Q: The target is the CRISPR type III-B protein Cmr5 from Paenibacillus.

Target sequence: MKSVQHHYAATALACIENIKSTSLQQQQQYGSLCHRFPSMVMLNGLRLTVTFFSSDKGMRSQYLDDISRALNVNLRKQIPDEMDKYRLLTRQVLAASVWYKRYAEAILGVTQSDAVEEERDES

Starting minibinder: QRRRLTPSERADYFELLRFLQRQAREGKAEVIDLAELEANDPARFFVDDEEIARAWRRAVEALRAQ

Predicted structure:
Amino acid sequence: MKSVQHHYAATALACIENIKSTSLQQQQQYGSLCHRFPSMVMLNGLRLTVTFFSSDKGMRSQYLDDISRALNVNLRKQIPDEMDKYRLLTRQVLAASVWYKRYAEAILGVTQSDAVEEERDES
Amino acid sequence: QRRRLTPSERADYFELLRFLQRQAREGKAEVIDLAELEANDPARFFVDDEEIARAWRRAVEALRAQ
């Protein structure tokens, strides 16, 4: 079903274009998170990653709200307890996150290696 | 099968584990999925990282105390 991928792509593009209006530092922070989020989901699981991204106001919170919009699921409140639904949602989250990574590279200019360095350049 | 964490992954992992410990100490553990944390013991997936293993155990212990 190609319409789901088109929805993820369209929503991610709109989110990334909104980030283009922010400062270069915020763009670099957001782009870094686009690379880091799916890695953290793979390492730690969806719930722990969402809990972590919910904790701070700023680009982590922004990314979480953005990808929630792509999924049409409020990840802060609506992660199911049932294992089959949880695993399905996790796969959908990872699939949507690929579009955020692609647009972070193509539009924000933030690559995987940039993400590693820029995540520490807050000072 | 088991691999090494990259420096970026390692930094993120520490940040998450310290965050979880802080949430437990602040009485906010109810939103944290302890079962998911227990299922993701880093010793099962990553080699030779005593600091991560120790941080993971501390986080688990802090959450269990809730």
């Amino acid at each position: 079903m190609k319409s789901v991928q088109h929805h993820y792509a369209a929503t991610a593009l709109a989110c990334i274009e909104n980030i283009k209006s922010t400062s270069l530092q915020q763009q670099q922070q957001y782009g870094s998170l686009c690379h880091r989020f799916p890695s953290m989901v793979m390492l730690n699981g969806l719930r722990l990653t969402v809990t972590f991204f919910s904790s701070d106001k700023g680009m982590r919170s922004q990314y979480l709200d953005d990808i929630s919009r792509a999924l049409n699921v409020n990840l802060r409140k609506q992660i199911p307890d049932e294992m089959d639904k949880y695993r399905l949602l996790t796969r959908q989250v990872l699939a949507a996150s690929v579009w955020y990574k692609r647009y972070a590279e193509a539009i924000l200019g933030v690559t995987q290696s940039d993400a590693v360095e820029e995540e520490r350049d807050e000072s | 099968q088991r691999r090494r964490l990259t420096p970026s992954e390692r930094a993120d992992y520490f940040e998450l584990l310290r965050f979880l410990q802080r949430q437990a100490r602040e009485g906010k553990a109810e939103v944290i999925d302890l079962a998911e944390l227990e299922a993701n013991d880093p010793a099962r997936f990553f080699v030779d990282d005593e600091e991560i293993a120790r941080a993971w155990r501390r986080a688990v212990e802090a959450l269990r105390a809730q």

All structures and outcomes here are computed predictions, not measurements. What does F19Y do in the first round?

A: It is predicted to destabilize the complex greatly. Binder F19, in helix 1, rests against target T51, F52 and S55, and the tyrosine variant cannot be placed reliably. The added hydroxyl may be hard to accommodate in this patch. The starting design remains the template, the best so far and the basis for new edits.

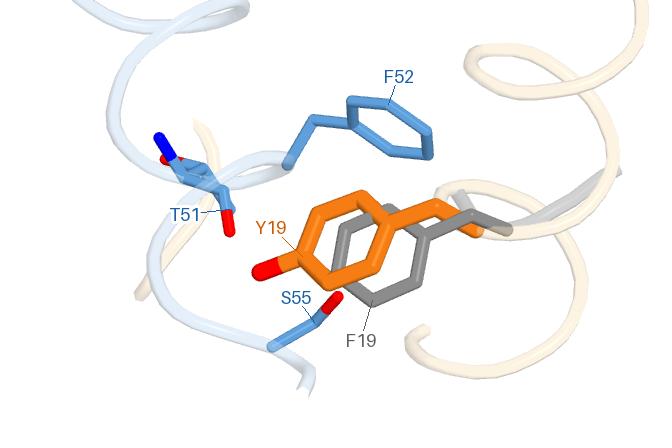
F19Y overlaid on the earlier pose, with the old side chain gray, the new one orange and target T51, F52 and S55 blue. Each close-up shows one of several predicted models, with close polar atoms joined by dashes; the text follows the consensus of the predictions, so the two can differ.

Q: How does L16Y fare?

A: Predicted affinity decreases sharply. Binder L16, also in helix 1, nestles among target M40, N44, L48 and F52; with tyrosine, no dependable binding mode emerges. Burying a hydroxyl among mostly nonpolar neighbours is probably costly. The edit is dropped.

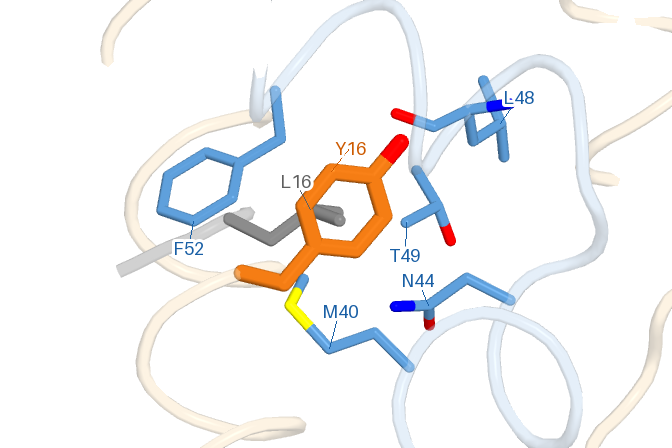
L16Y beside target M40, N44, L48, T49 and F52.

Q: And E9Q/L16F/R18A?

A: This is a better predicted binder and becomes the template. F16 meets the same target residues as leucine, perhaps filling the space more fully without tyrosine's hydroxyl. Binder position 9 trades packing against target L43 for a glancing contact with S39, while position 18 has no lasting partner either way. Binder L5 picks up target L43, and binder D12 leaves target M40. No single edit can take the credit.

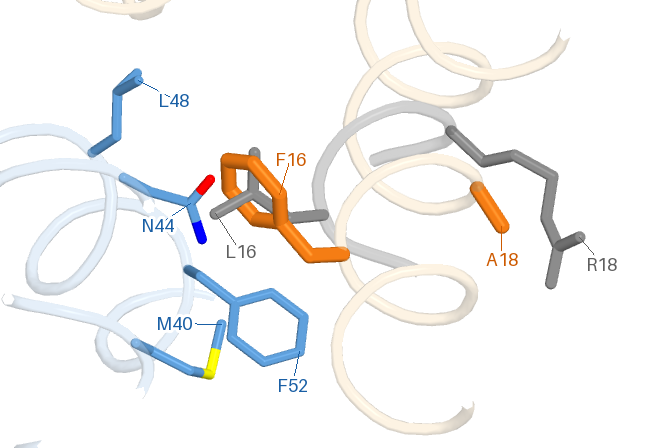
L16F and R18A, with target M40, N44, L48 and F52.

Q: What about T6F/F19R/F46L?

A: It comes out far behind in the prediction and is discarded. In the template, loop residue T6 hydrogen-bonds to target D114, F19 covers the patch around target F52, and loop residue F46 leans on target L43. The variant's placement is uncertain, but losing threonine's hydroxyl or putting charge on that patch could each hurt.

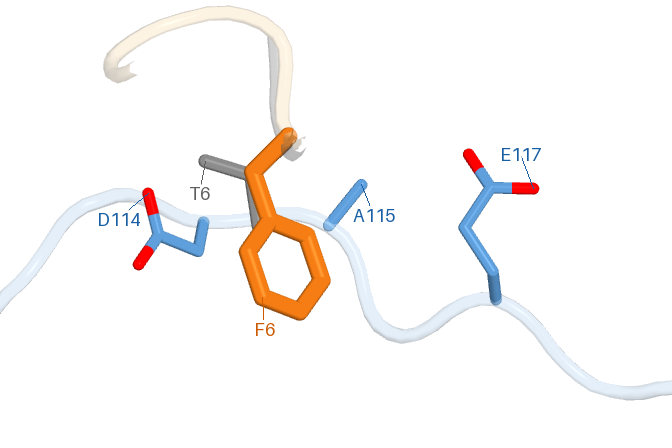
T6F overlaid on the earlier pose, near target D114, A115 and E117.

Q: What happens with E30S/V31E/R44K?

A: Predicted affinity increases, and these loop edits all enter the template. Binder positions 30 and 44 have no persistent target contact, and 31 only grazes target T51, before and after. The contacts don't explain the gain.

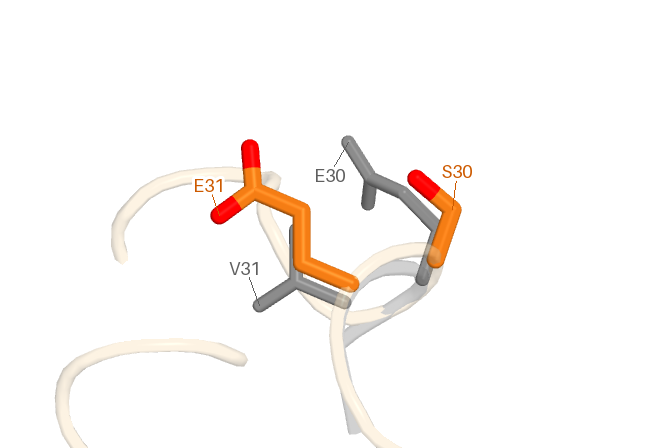
V31E and E30S, with no target residue near enough to draw.

Q: How about E15D/L37F/N40Y?

A: It is a much poorer predicted binder, so the template stands. Binder E15 forms salt bridges with target R36 and R60, L37 in helix 2 touches target L48, and loop residue N40 hydrogen-bonds to the backbone of target N44. Aspartate may fall short and the rings may crowd their neighbours, though there is no trustworthy pose to confirm either.

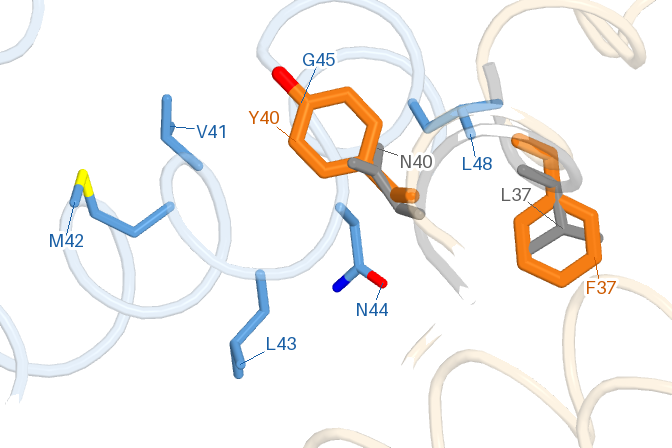
N40Y and L37F near target L43, N44, G45 and L48.

Q: What does P7D/E36A/E51D do?

A: Predicted affinity decreases steeply, and nothing is kept. Binder E36, in helix 2, hydrogen-bonds to target Y86 and the backbone of R47 and L48, which alanine's side chain cannot do. Binder P7 only brushes target D114 and binder E51 has no regular partner, so E36A is the likeliest cause, although the variant has no settled placement.

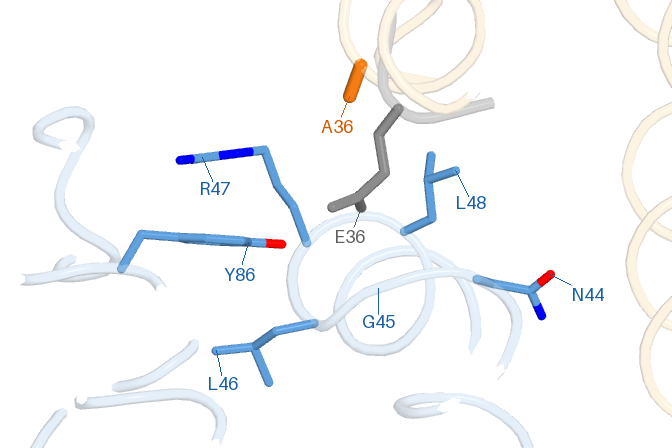
E36A with target G45, R47, L48 and Y86.

Q: And N40I alone?

A: It comes out far behind in the prediction and is rejected. Binder N40 both packs against target N44 and bonds to its backbone. Isoleucine yields no convincing pose, suggesting that the polar amide, or its shape, matters here.

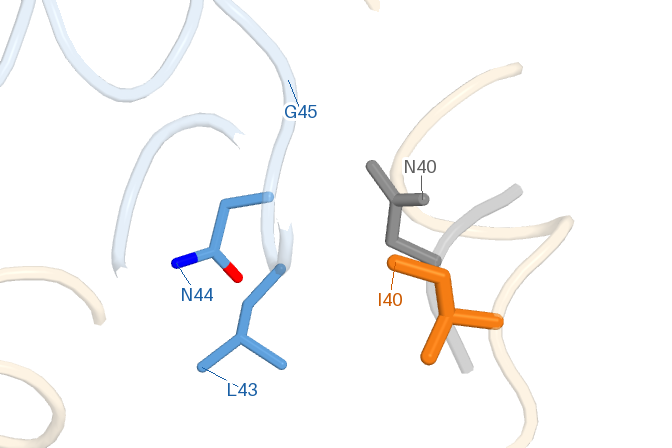
N40I beside target L43, N44 and G45.

Q: What comes of R3H/Q9S/E36Y?

A: The set is predicted to destabilize the complex severely, leaving the template unchanged. There, R3 lies against target R120, Q9 hydrogen-bonds to target S39, and E36 holds the target backbone at R47 and L48. The new contacts are uncertain, but a bulky tyrosine probably cannot replace that carboxylate.

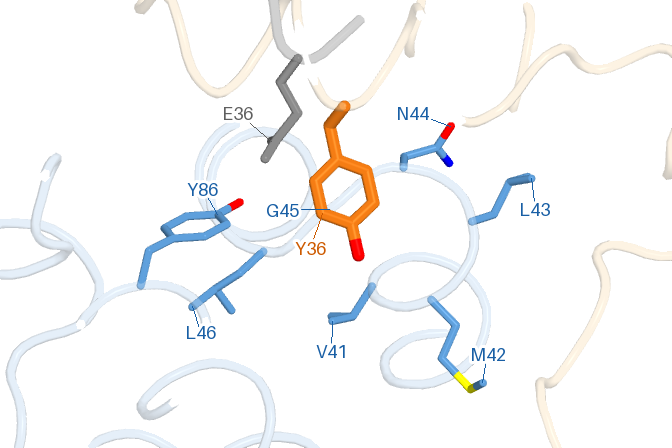
E36Y among target N44, G45, L46 and Y86.

Q: How does Q9G turn out?

A: It is predicted to stabilize the complex greatly and becomes the template. Glycine gives up the helix 1 hydrogen bond to target S39 and just skims target A115, while binder L5 leaves target L43. In exchange, binder R3 packs against target V116, and binder R4 gains a backbone hydrogen bond with target E117 and a salt bridge with E119. Glycine usually weakens helices, but removing the side chain may make room for the binder's N-terminal strand to pair with the target's strand.

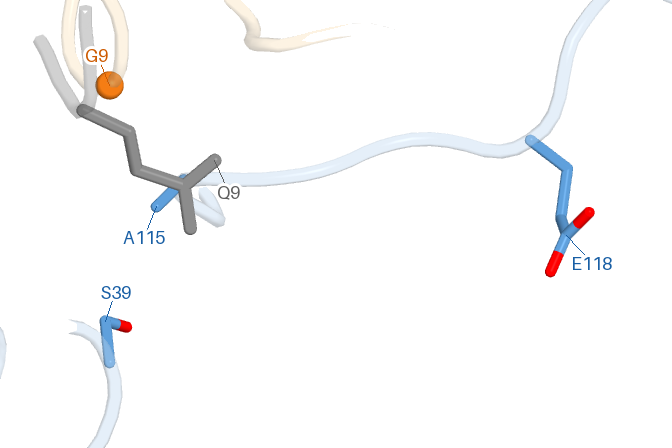
Q9G with target S39, A115 and E118.

Q: What about R4M/F16N/L37E?

A: The result is a far poorer predicted binder, with no reliable pose, and is set aside. Methionine cannot keep R4's salt bridge to target E119. Binder F16 and L37 both cover target L48, a greasy surface that polar replacements probably suit badly.

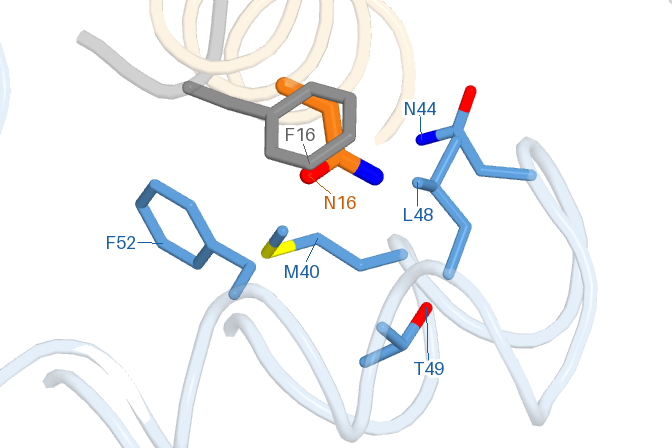
F16N beside target M40, N44, L48, T49 and F52.

Q: And G9D/D33P/F46S?

A: Predicted affinity decreases greatly, so the template holds. The binder shifts, with D9 grazing target S39 and L43 and binder L5 returning to L43. Loop residue P33 touches target R47 and L48 but lacks aspartate's salt bridge to R47, and S46 loses phenylalanine's packing against target L43 and V116. Binder R3's packing and R4's backbone bond also vanish, consistent with a side chain at 9 obstructing strand pairing.

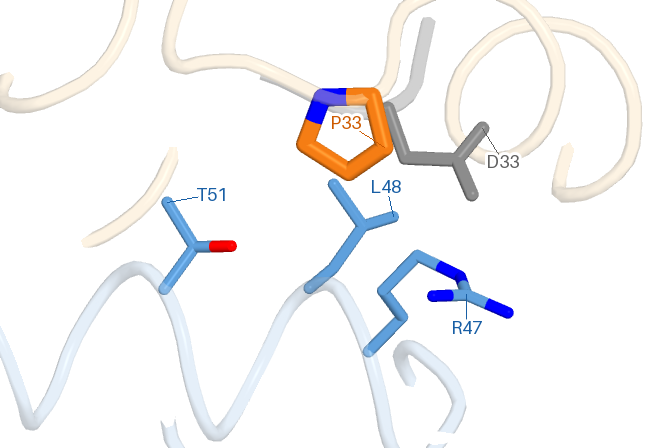
D33P near target R47, L48 and T51.

Q: How does the round with R2L/R4G/I32V go?

A: It comes out far behind in the prediction and is dropped. Binder R2 and R4 pair through their backbones with target E119 and E117, respectively, while binder I32 hardly reaches target L48 and T51. No clear pose results; glycine removes the charge facing E119 and may loosen the strand.

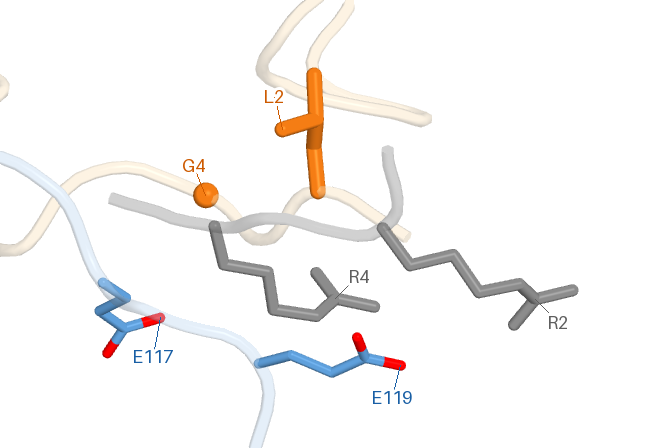
R4G and R2L with target E117 and E119.

Q: What does R2V/D12L/F19W give?

A: A much poorer predicted binder, which is not kept. V2 retains the backbone bond to target E119. L12, in helix 1, packs against target R36, M40 and F52 but forfeits the salt bridge to R36, as does binder E15. W19 keeps phenylalanine's neighbours and adds a hydrogen bond to target S55, while binder T6 and S8 lose contacts with target V116 and S113. Extra packing apparently cannot offset these losses, though the edits are not separated.

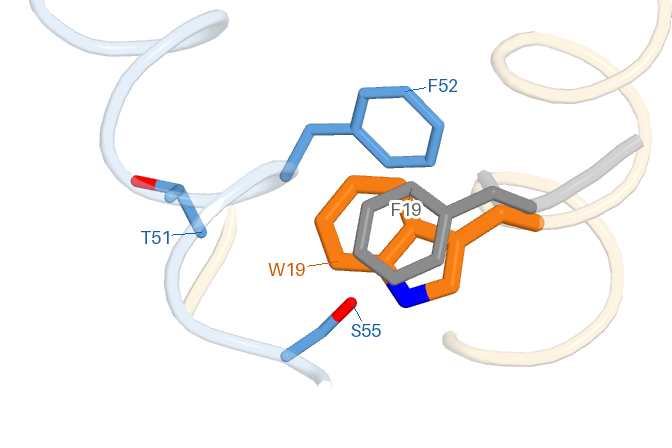
F19W against target T51, F52 and S55.

Q: And G9E/F16L/A29G?

A: Predicted affinity decreases markedly, and the template stays. E9 reaches target L43 and binder D12 regains target M40, but L16 lacks phenylalanine's contact with target L48. Binder position 29 still has no steady partner. As with aspartate at 9, binder R3's packing and R4's backbone bond disappear, again hinting that this position needs to stay small.

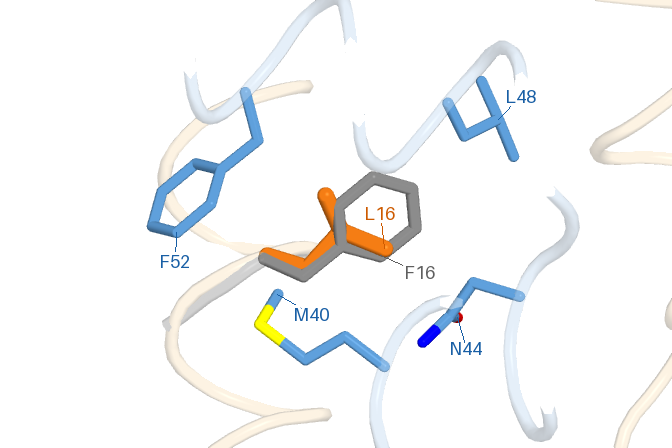
F16L with target M40, N44, L48 and F52, the old binder overlaid on the new pose.

Q: What about G9E/Y13F/N40I?

A: These edits are predicted to destabilize the complex heavily and are discarded. Binder G9 and Y13 only brush target A115 and N44, respectively, whereas N40 bonds to the target backbone. The variant cannot be positioned with confidence, and N40I, damaging by itself earlier, may be explanation enough.

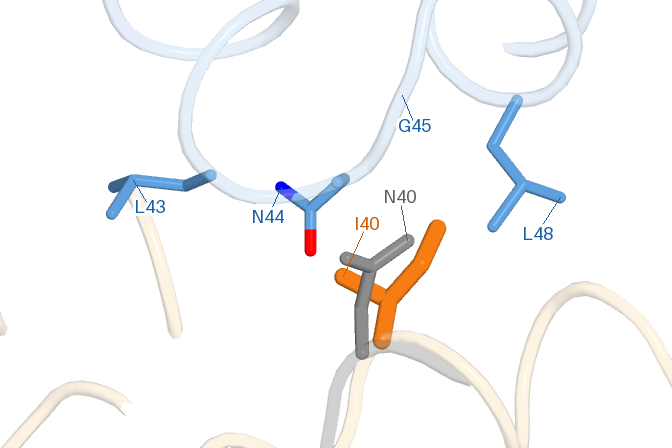
N40I overlaid on the earlier pose, near target L43, N44, G45 and L48.

Q: How does R2V/R4L/Y13N do?

A: In the prediction it comes out far behind the template, which is retained. Its contacts are unresolved. Valine at 2 previously preserved the backbone bond, and Y13 scarcely meets the target, so suspicion falls on losing R4's salt bridge to target E119.

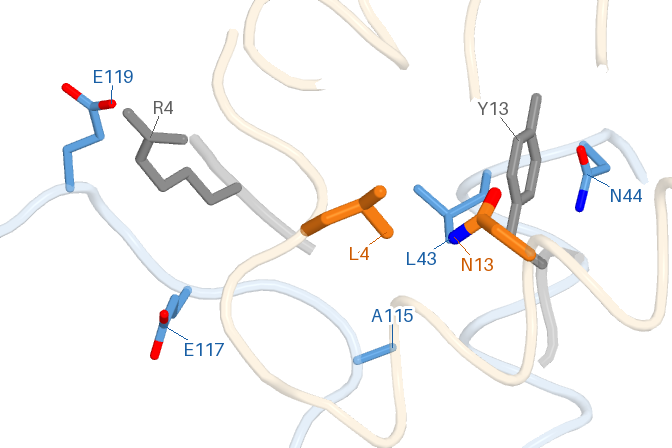
R4L and Y13N overlaid on the earlier pose, with target N44, E117 and E119.

Q: And E15Y/F19N/N40T?

A: Predicted affinity decreases drastically, and none is carried forward. Tyrosine lacks E15's charge for target R36 and R60, asparagine lacks F19's ring for target F52, and threonine may not reach the backbone of target N44. Without a credible pose, any could be responsible.

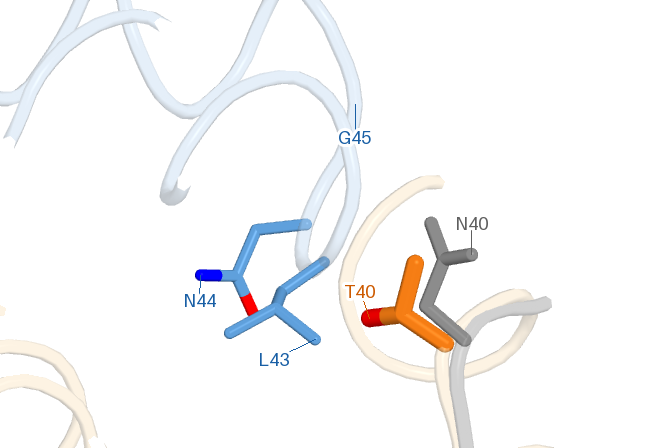
N40T overlaid on the earlier pose, beside target L43, N44 and G45.

Q: Which design is best overall?

A: The one carrying E9G/L16F/R18A/E30S/V31E/R44K, a far better predicted binder than the start, with a confidently modelled interface.

Final sequence: QRRRLTPSGRADYFEFLAFLQRQAREGKASEIDLAELEANDPAKFFVDDEEIARAWRRAVEALRAQ

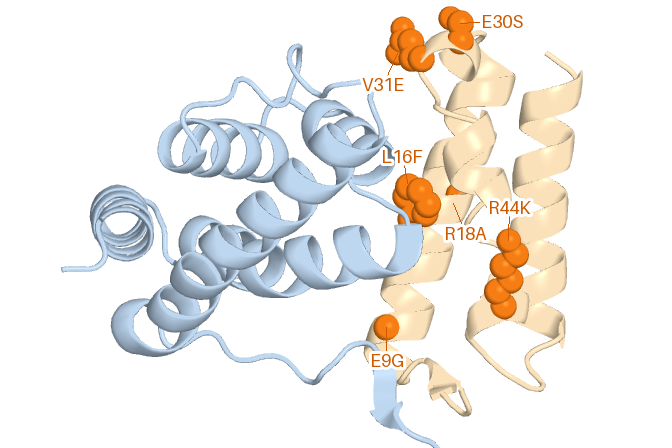
The final complex, with the target pale blue, the binder pale orange and side chains differing from the start as orange spheres.

Q: What does this target want from a binder?

A: The predictions favor a nonpolar centre: binder F16, F19 and L37 over target M40, L48, T51 and F52, with binder F46 on target L43 and V116. Around it, they favor acidic side chains at binder 12, 15 and 33 facing target R36, R60 and R47, plus binder E36 and N40 to hydrogen-bond with the target backbone. Glycine at 9 appears to let the binder's N-terminal strand pair along target V116 to E119, with arginine at 4 supplying the complementary charge.

They disfavor tyrosine at binder 16 or 19 and isoleucine at 40. Less certainly, since those edits came in groups, they also argue against restoring a side chain at 9, replacing E36, making the centre polar or trading salt bridges for bulk.